# Side-chain swaps in a minibinder against a Trichococcus alkyl hydroperoxide reductase

Target, alkyl hydroperoxide reductase subunit C (thiol-specific antioxidant): MKLTEGTEIDDFLFLTKNGNCESFRSQLKRNFTAVIFLRHLGCGMSQLDMLKYRDAYKFLKEQGIEILMVIQGTEAAVAERTAKLGIPFTVIADPEQELYGHFNIPSSESMRQLVYGVSEDKLLEFDYYGIECQRFEGNELQLQATIVVDRKGQVVLSHYSENISDVPSPSELYQMLQAVPVRS

Starting 64-residue binder: RMELYFPIMDEFRKLDPEGQKRLLKILKRIYREAEDPKIKALFAFIVHSAQDYLLNPEAWKKDD

Modelled complex:
């Protein structure tokens, strides 16, 4: 069953960028924490999403929004890619898609279905960022999800992606969270 | 705009390696010469997708 707004997200352990093992709940310091599940390290649209959030991260932090990303890949591959791209937030490696399975994030039925309806805005940005192809092994049809929780782990926004481009931009995420009451 | 993407990718995947090299060269030229930003961006994505297919053909097996 997909996560729904008003439910509490399950805790999980992960490795931080410094190699420390921490619980997800220990990361809930800001008003909101966005957990963004991307596809895989070889996906150009997932790379675009990482770069857009990299560029917006200072602003999002200032607005009380923490970013954690989850992506298919080994610990070493994720660490290398995030260092190369200058990613300032935690990117969790999930090489066996265990978190995707746990949170019921589906796969597309085909590449045609995956790319159908790609956003024109994302196409323009894709060209601008100059994304390069990479070899990848794993679930090539894995879709994304964006789950935002408050400091207590209650889901305040749940977006399960329908195609390769369907991850909220940083500005879209910010705007959607403006409609969410901040509860003390 | 996806009206162009799928027919091009369908044909690209059917070609032998030499045909794929030739089509990719043509797609790259279209990208470089495109003046309309939306067309240029579409072909950037098509070129990327064709290159990705050559590296990761497994992703497209279920479309066959």
């Amino acid at each position: 069953m997909k996560l729904t707004e008003g439910t509490e997200i399950d805790d999980f352990l992960f490795l931080t960028k410094n190699g420390n093992c921490e619980s997800f709940r220990s990361q809930l310091k800001r008003n909101f924490t966005a957990v963004i599940f991307l596809r895989h390290l070889g996906c150009g649209m997932s790379q675009l999403d990482m770069l857009k959030y990299r560029d917006a991260y200072k602003f999002l932090k200032e607005q009380g929004i923490e970013i954690l990303m989850v992506i298919q890949g080994t610990e070493a591959a994720v660490a290398e890619r995030t260092a190369k791209l200058g990613i300032p937030f935690t990117v969790i490696a999930d090489p066996e898609q265990e978190l995707y399975g746990h949170f019921n994030i589906p796969s597309s039925e085909s590449m045609r279905q995956l790319v159908y309806g790609v956003s024109e805005d994302k196409l323009l940005e894709f060209d601008y960022y100059g994304i390069e192809c990479q070899r990848f092994e794993g679930n090539e049809l894995q879709l994304q999800a964006t789950i935002v929780v408050d400091r207590k782990g209650q889901v305040v926004l749940s977006h399960y992606s329908e195609n390769i481009s369907d991850v909220p931009s940083p500005s879209e995420l910010y705007q959607m969270l403006q409609a969410v009451p901040v509860r003390s | 705009r996806m009206e162009l993407y799928f027919p091009i990718m369908d044909e690209f995947r059917k070609l032998d390696p030499e045909g794929q090299k030739r089509l990719l060269k043509i797609l790259k030229r279209i990208y470089r010469e495109a003046e309309d930003p939306k067309i240029k961006a579409l072909f950037a994505f098509i070129v990327h997708s064709a290159q990705d297919y050559l590296l990761n053909p497994e992703a497209w097996k279920k479309d066959d």

The target site combined helical residues, including Met111, Arg112, Val115, Leu123, Phe126 and Asp127, with loop residues such as Cys133, Arg135 and Glu140. The binder laid its third helix along this surface, flanked by contacts from the other helices. All structures and outcomes here were computed, and none was measured. Each step was compared with the parent, the best design up to that point.

## Step 1: A41L, A44I, A59K

Binder Ala41 touched target Leu123 and Leu124, Ala44 touched Asp127, and Ala59 touched Met111 and Glu140. The variant scored far below the parent. No reliable pose emerged, perhaps because the larger side chains crowded the interface.

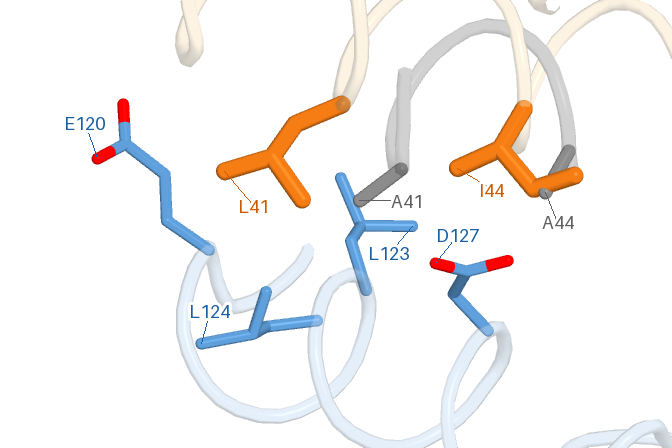
A41L and A44I near target Leu123, Leu124 and Asp127, with old side chains gray, new ones orange and target residues blue. Here and below, any dashes link polar atoms that lie close in one sampled model; some don't hold up in repeat predictions, and the text doesn't count them.

## Step 2: A41P, H48A, D63E

Besides Ala41, these swaps replaced binder His48, which lay against target Phe126 and Ile131 through Cys133, and Asp63, which hydrogen-bonded to the Met111 and Arg112 backbone. The predicted effect was negative. Ala48 reached only Phe126, Glu63 lacked the hydrogen bonds, and proline may have strained helix 3.

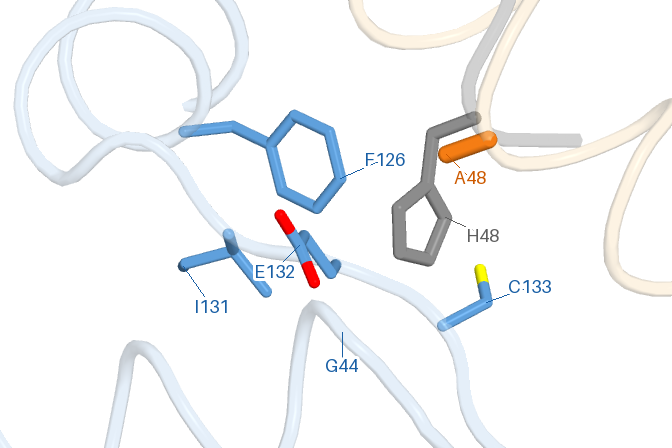
H48A beside target Phe126, Glu132 and Cys133.

## Step 3: P37N, L55I, D63V

Binder Pro37 grazed target Leu124, Leu55 met Cys133 through Arg135, and Asp63 held the backbone at Met111 and Arg112. This design was predicted to bind worse. Ile55 kept a backbone bond to Arg135, but Val63 could not replace the aspartate's hydrogen bonds, a plausible cost.

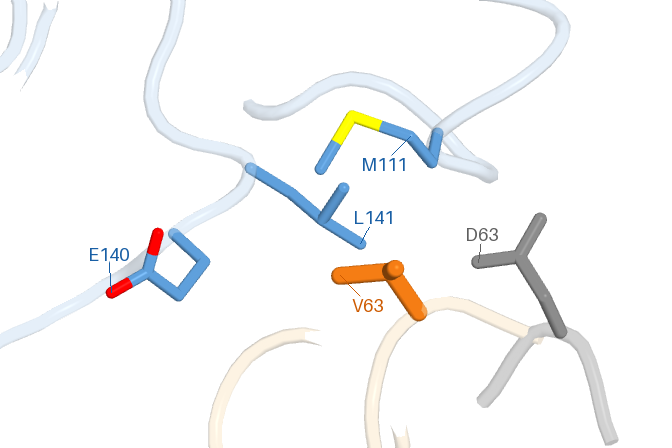
D63V near target Met111, Glu140 and Leu141, with the old binder laid onto the new pose.

## Step 4: A41L, A44L

The two binder alanines faced target Leu123, Leu124 and Asp127. By the model, the variant was much less likely to bind. Both leucines retained those partners, but the salt bridge from binder Lys38 to target Glu120 disappeared, suggesting that the bulk displaced the helix.

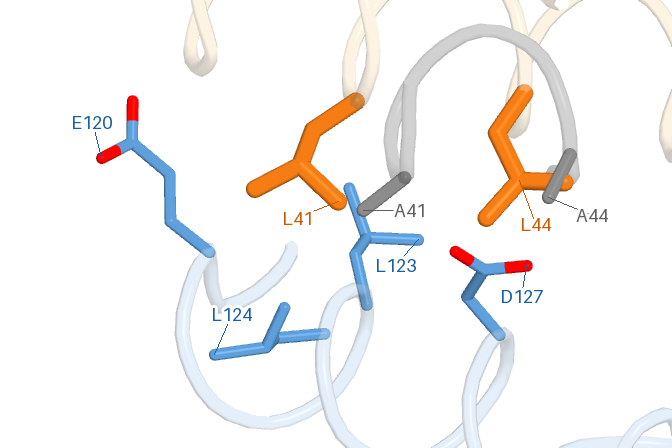
A41L and A44L with target Glu120, Leu123, Leu124 and Asp127.

## Step 5: K40L

Binder Lys40 only brushed target Asp127. The predicted effect was strongly negative. Leu40 packed against Asp127, so the contacts did not explain the drop, although removing a positive charge near that carboxylate may have mattered.

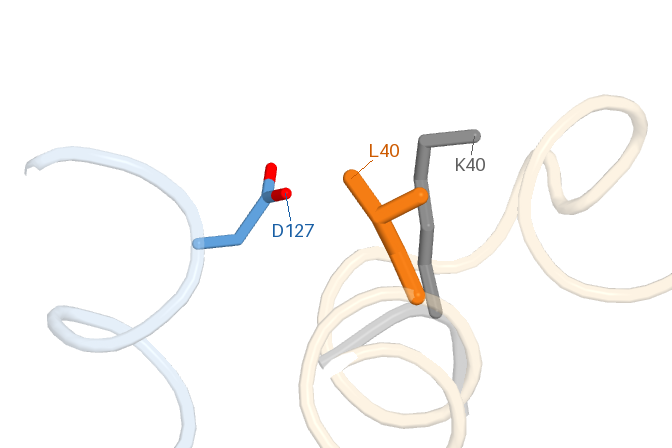
K40L beside target Asp127.

## Step 6: D52E, L55M

Binder Asp52 barely reached target Gly42, Cys133 and Gln134, while Leu55 rested on the latter two and bonded to Arg135 through the backbone. The pair scored above the parent and was carried forward. Glu52 now packed against Cys133, and Met55 added packing on Arg135. Longer, flexible side chains probably suited this loop, though neither swap was tested alone.

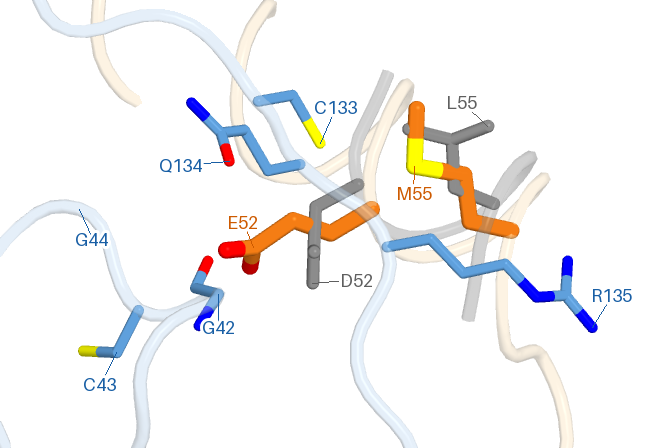
L55M and D52E near target Cys133, Gln134 and Arg135.

## Step 7: A44N

Binder Ala44 sat against target Asp127. The variant was predicted to bind better and became the parent. Asn44 kept that contact, and binder His48 regained a contact with target Glu132 lost in step 6. A compact amide plausibly made a better neighbor for the carboxylate than a methyl group.

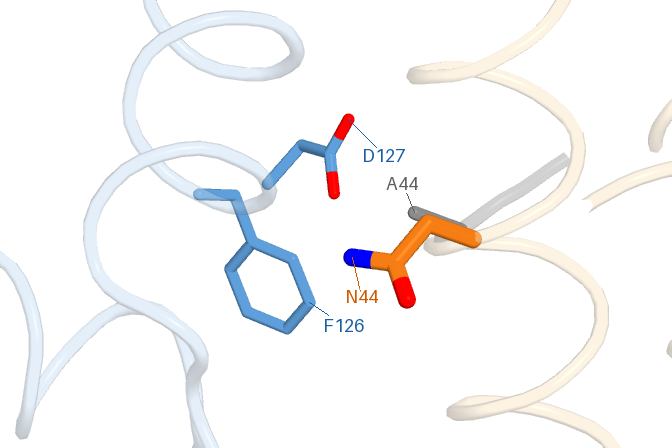
A44N beside target Phe126 and Asp127.

## Step 8: F6L, F45L, H48A

Binder Phe6 covered target Arg112, Val115 and Tyr116; Phe45 lay among Met45, Val115, Leu123 and Phe126; and His48 met Phe126, Glu132 and Cys133. The model rated the variant less likely to bind. The pose changed, taking Leu45 toward Arg112 and Ala48 toward Val118. Together, the rings had probably fixed the binder's position.

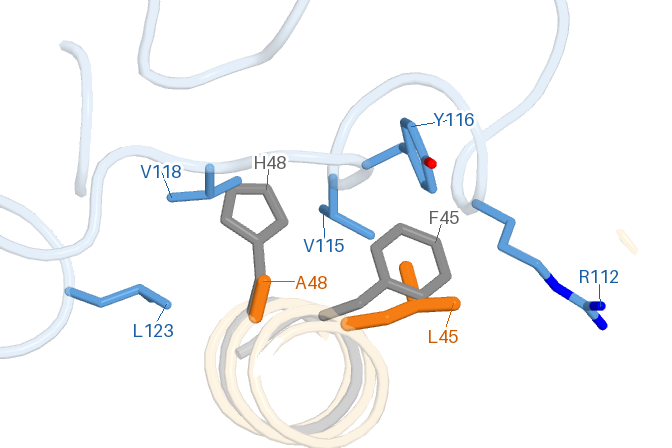
F45L and H48A near target Arg112, Val115 and Val118, with the old binder laid onto the new pose.

## Step 9: A41Q, K62E

Binder Ala41 adjoined target Leu123 and Leu124, and Lys62 skimmed Glu109, Ser110 and Leu141. The design scored far below the parent. Gln41 hydrogen-bonded to Asp127, but binder Asn44 lost its packing there. Crowding, or the new negative charge near target Glu109, could have been responsible.

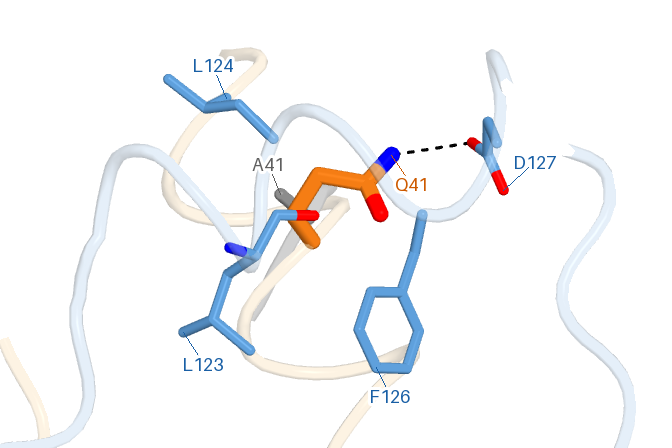
A41Q with target Leu123, Leu124 and Asp127.

## Step 10: F6H, A41G

Binder Phe6 spanned target Arg112, Val115 and Tyr116, and Ala41 met Leu123 and Leu124. Predicted binding was much worse. His6 retained only Arg112, and Gly41 scarcely reached Leu123. Both swaps gave up nonpolar contact, and glycine may also have loosened the helix.

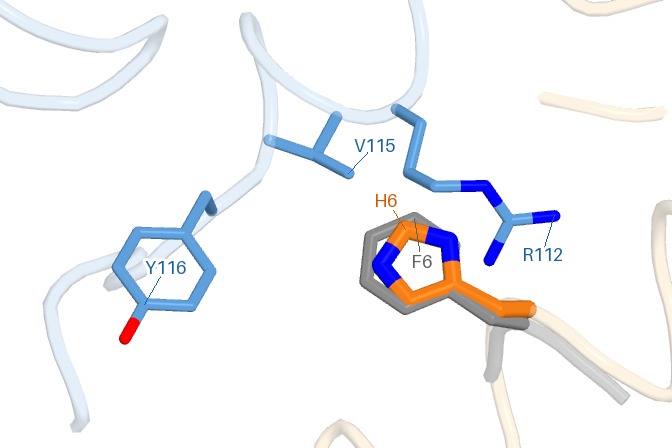
F6H near target Arg112, Val115 and Tyr116.

## Step 11: F45I, E52V

Binder Phe45 occupied the hydrophobic patch around target Met45, while Glu52 touched Cys133 and lay near the like-charged Glu140. The predicted effect was large and negative. Ile45 kept Leu123 and Phe126 but lost Met45 and Val115, and Val52 left Cys133 for Glu140. Isoleucine was probably too short to fill the patch.

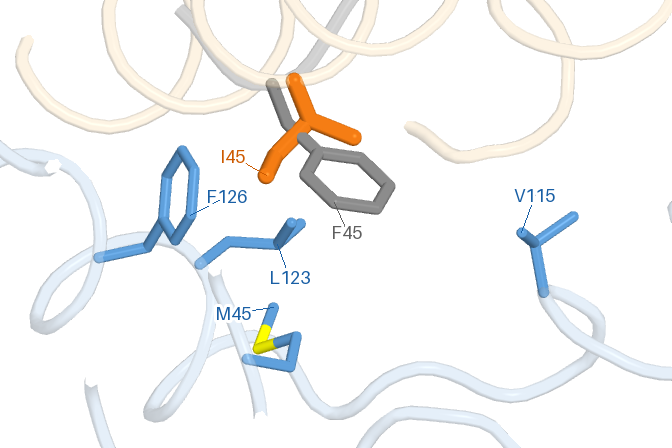
F45I among target Met45, Val115, Leu123 and Phe126.

## Step 12: K38A, A41W, W60Y

Binder Lys38 formed a salt bridge with target Glu120, Ala41 faced Leu123 and Leu124, and Trp60 rested on Met111. The variant was far less likely to bind, by the model. Its placement was uncertain; a clashing tryptophan and the missing charge pair were both possible causes.

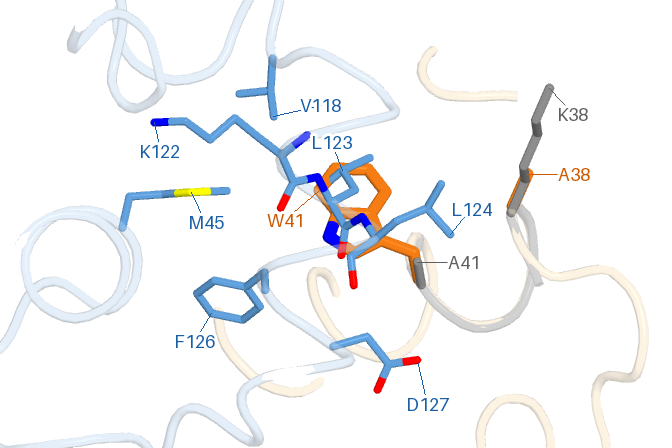
A41W and K38A near target Leu123 and Leu124, with the variant laid onto the earlier design's pose.

## Step 13: E11I, H48Y, Q51K

Binder Glu11 had no steady target contact, His48 touched target Phe126, Glu132 and Cys133, and Gln51 touched Cys133. The combination scored above the parent and replaced it. Tyr48 kept the histidine's partners, reached Gly44 and hydrogen-bonded to its backbone. Lys51 stayed on Cys133, and Ile11 remained off the interface. The longer phenol offered the clearest explanation, but its contribution was not isolated.

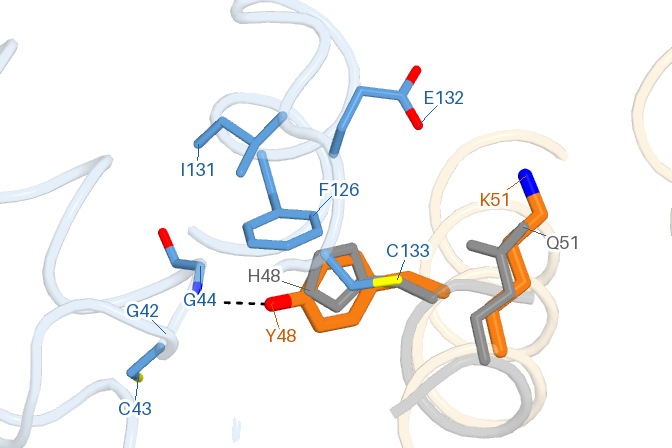
H48Y and Q51K with target Gly44, Phe126, Glu132 and Cys133.

## Step 14: Y5A, D10P, E52Y

Binder Tyr5 packed against target Val115, Asp10 paired with Arg112, and Glu52 lay near Glu140. The design was predicted to bind worse. Tyr52 hydrogen-bonded to Glu140, but Ala5 lost Val115 and Pro10 lost the salt bridge. The losses in helix 1 may have outweighed any gain.

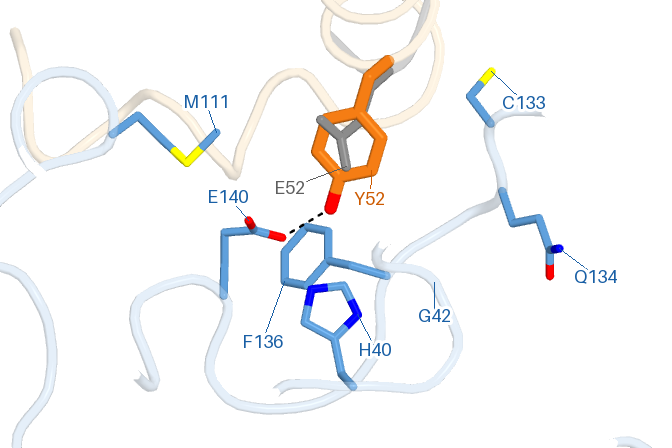
E52Y near target Cys133 and Glu140.

## Step 15: D63Y

Binder Asp63 touched target Ser110 and Met111 and hydrogen-bonded to the Met111 and Arg112 backbone. The swap had a negative predicted effect. Tyr63 preserved the packing without the bonds, suggesting that a short carboxylate was well placed to accept hydrogen bonds from the first turn of this target helix.

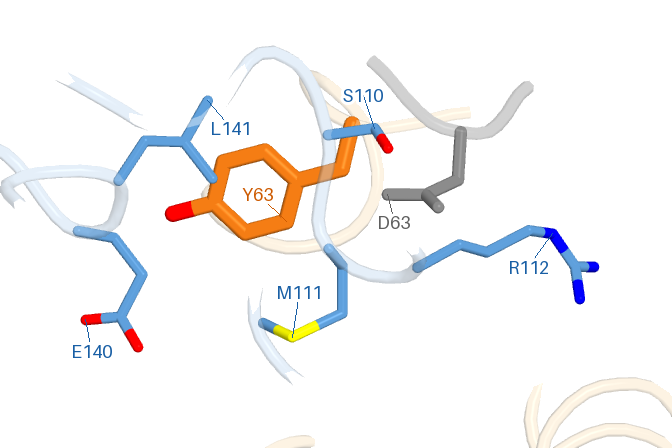
D63Y beside target Ser110, Met111 and Arg112.

## Step 16: M2G, A41I, Y48L

Binder Met2 touched target Val118, Ala41 faced Leu123 and Leu124, and Tyr48 bridged Gly44, Phe126, Glu132 and Cys133. The variant scored far below the parent. No dependable pose was found, so branching at position 41 and loss of the phenol remained only candidate explanations.

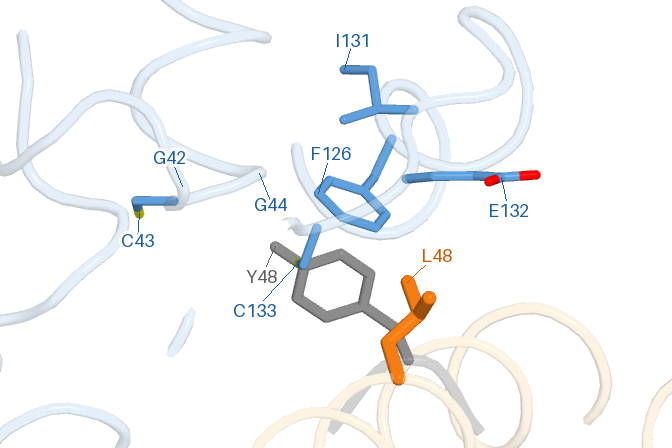
Y48L near target Gly44, Phe126 and Cys133.

## Final design

The best design came from step 13 and carried E11I, A44N, H48Y, Q51K, D52E and L55M. It was predicted to bind far better than the starting binder, with a confidently modelled interface.

Final sequence: RMELYFPIMDIFRKLDPEGQKRLLKILKRIYREAEDPKIKALFNFIVYSAKEYLMNPEAWKKDD

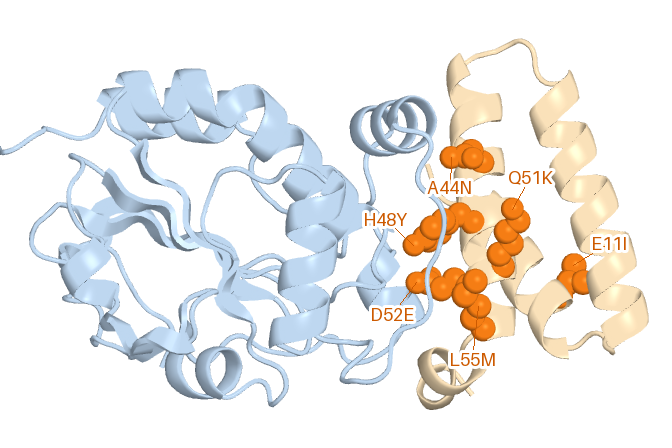
The final complex, with the target pale blue, the binder pale orange and side chains differing from the start as orange spheres.

## What the target wanted

The predictions favored an interface carried by binder helix 3: phenylalanine at 45 against target Met45, Leu123 and Phe126; tyrosine at 48 reaching the Gly44 backbone; and long side chains, Glu52 and Met55, near the Cys133 loop. Opposite target Leu123 and Leu124, binder position 41 appeared to need alanine, although every replacement came with other swaps. Near target Asp127, single swaps supported asparagine at 44 and lysine over leucine at 40.

On the flanks, the model favored keeping binder Asp63 for its bonds to the target backbone. Evidence from combined swaps also supported Tyr5 and Phe6 against target Val115, and the salt bridges from binder Asp10 and Lys38 to target Arg112 and Glu120. The changes to avoid, by these predictions, were bulk at 41, large hydrophobes facing Asp127, smaller replacements for the aromatic rings and proline within the contacting helices.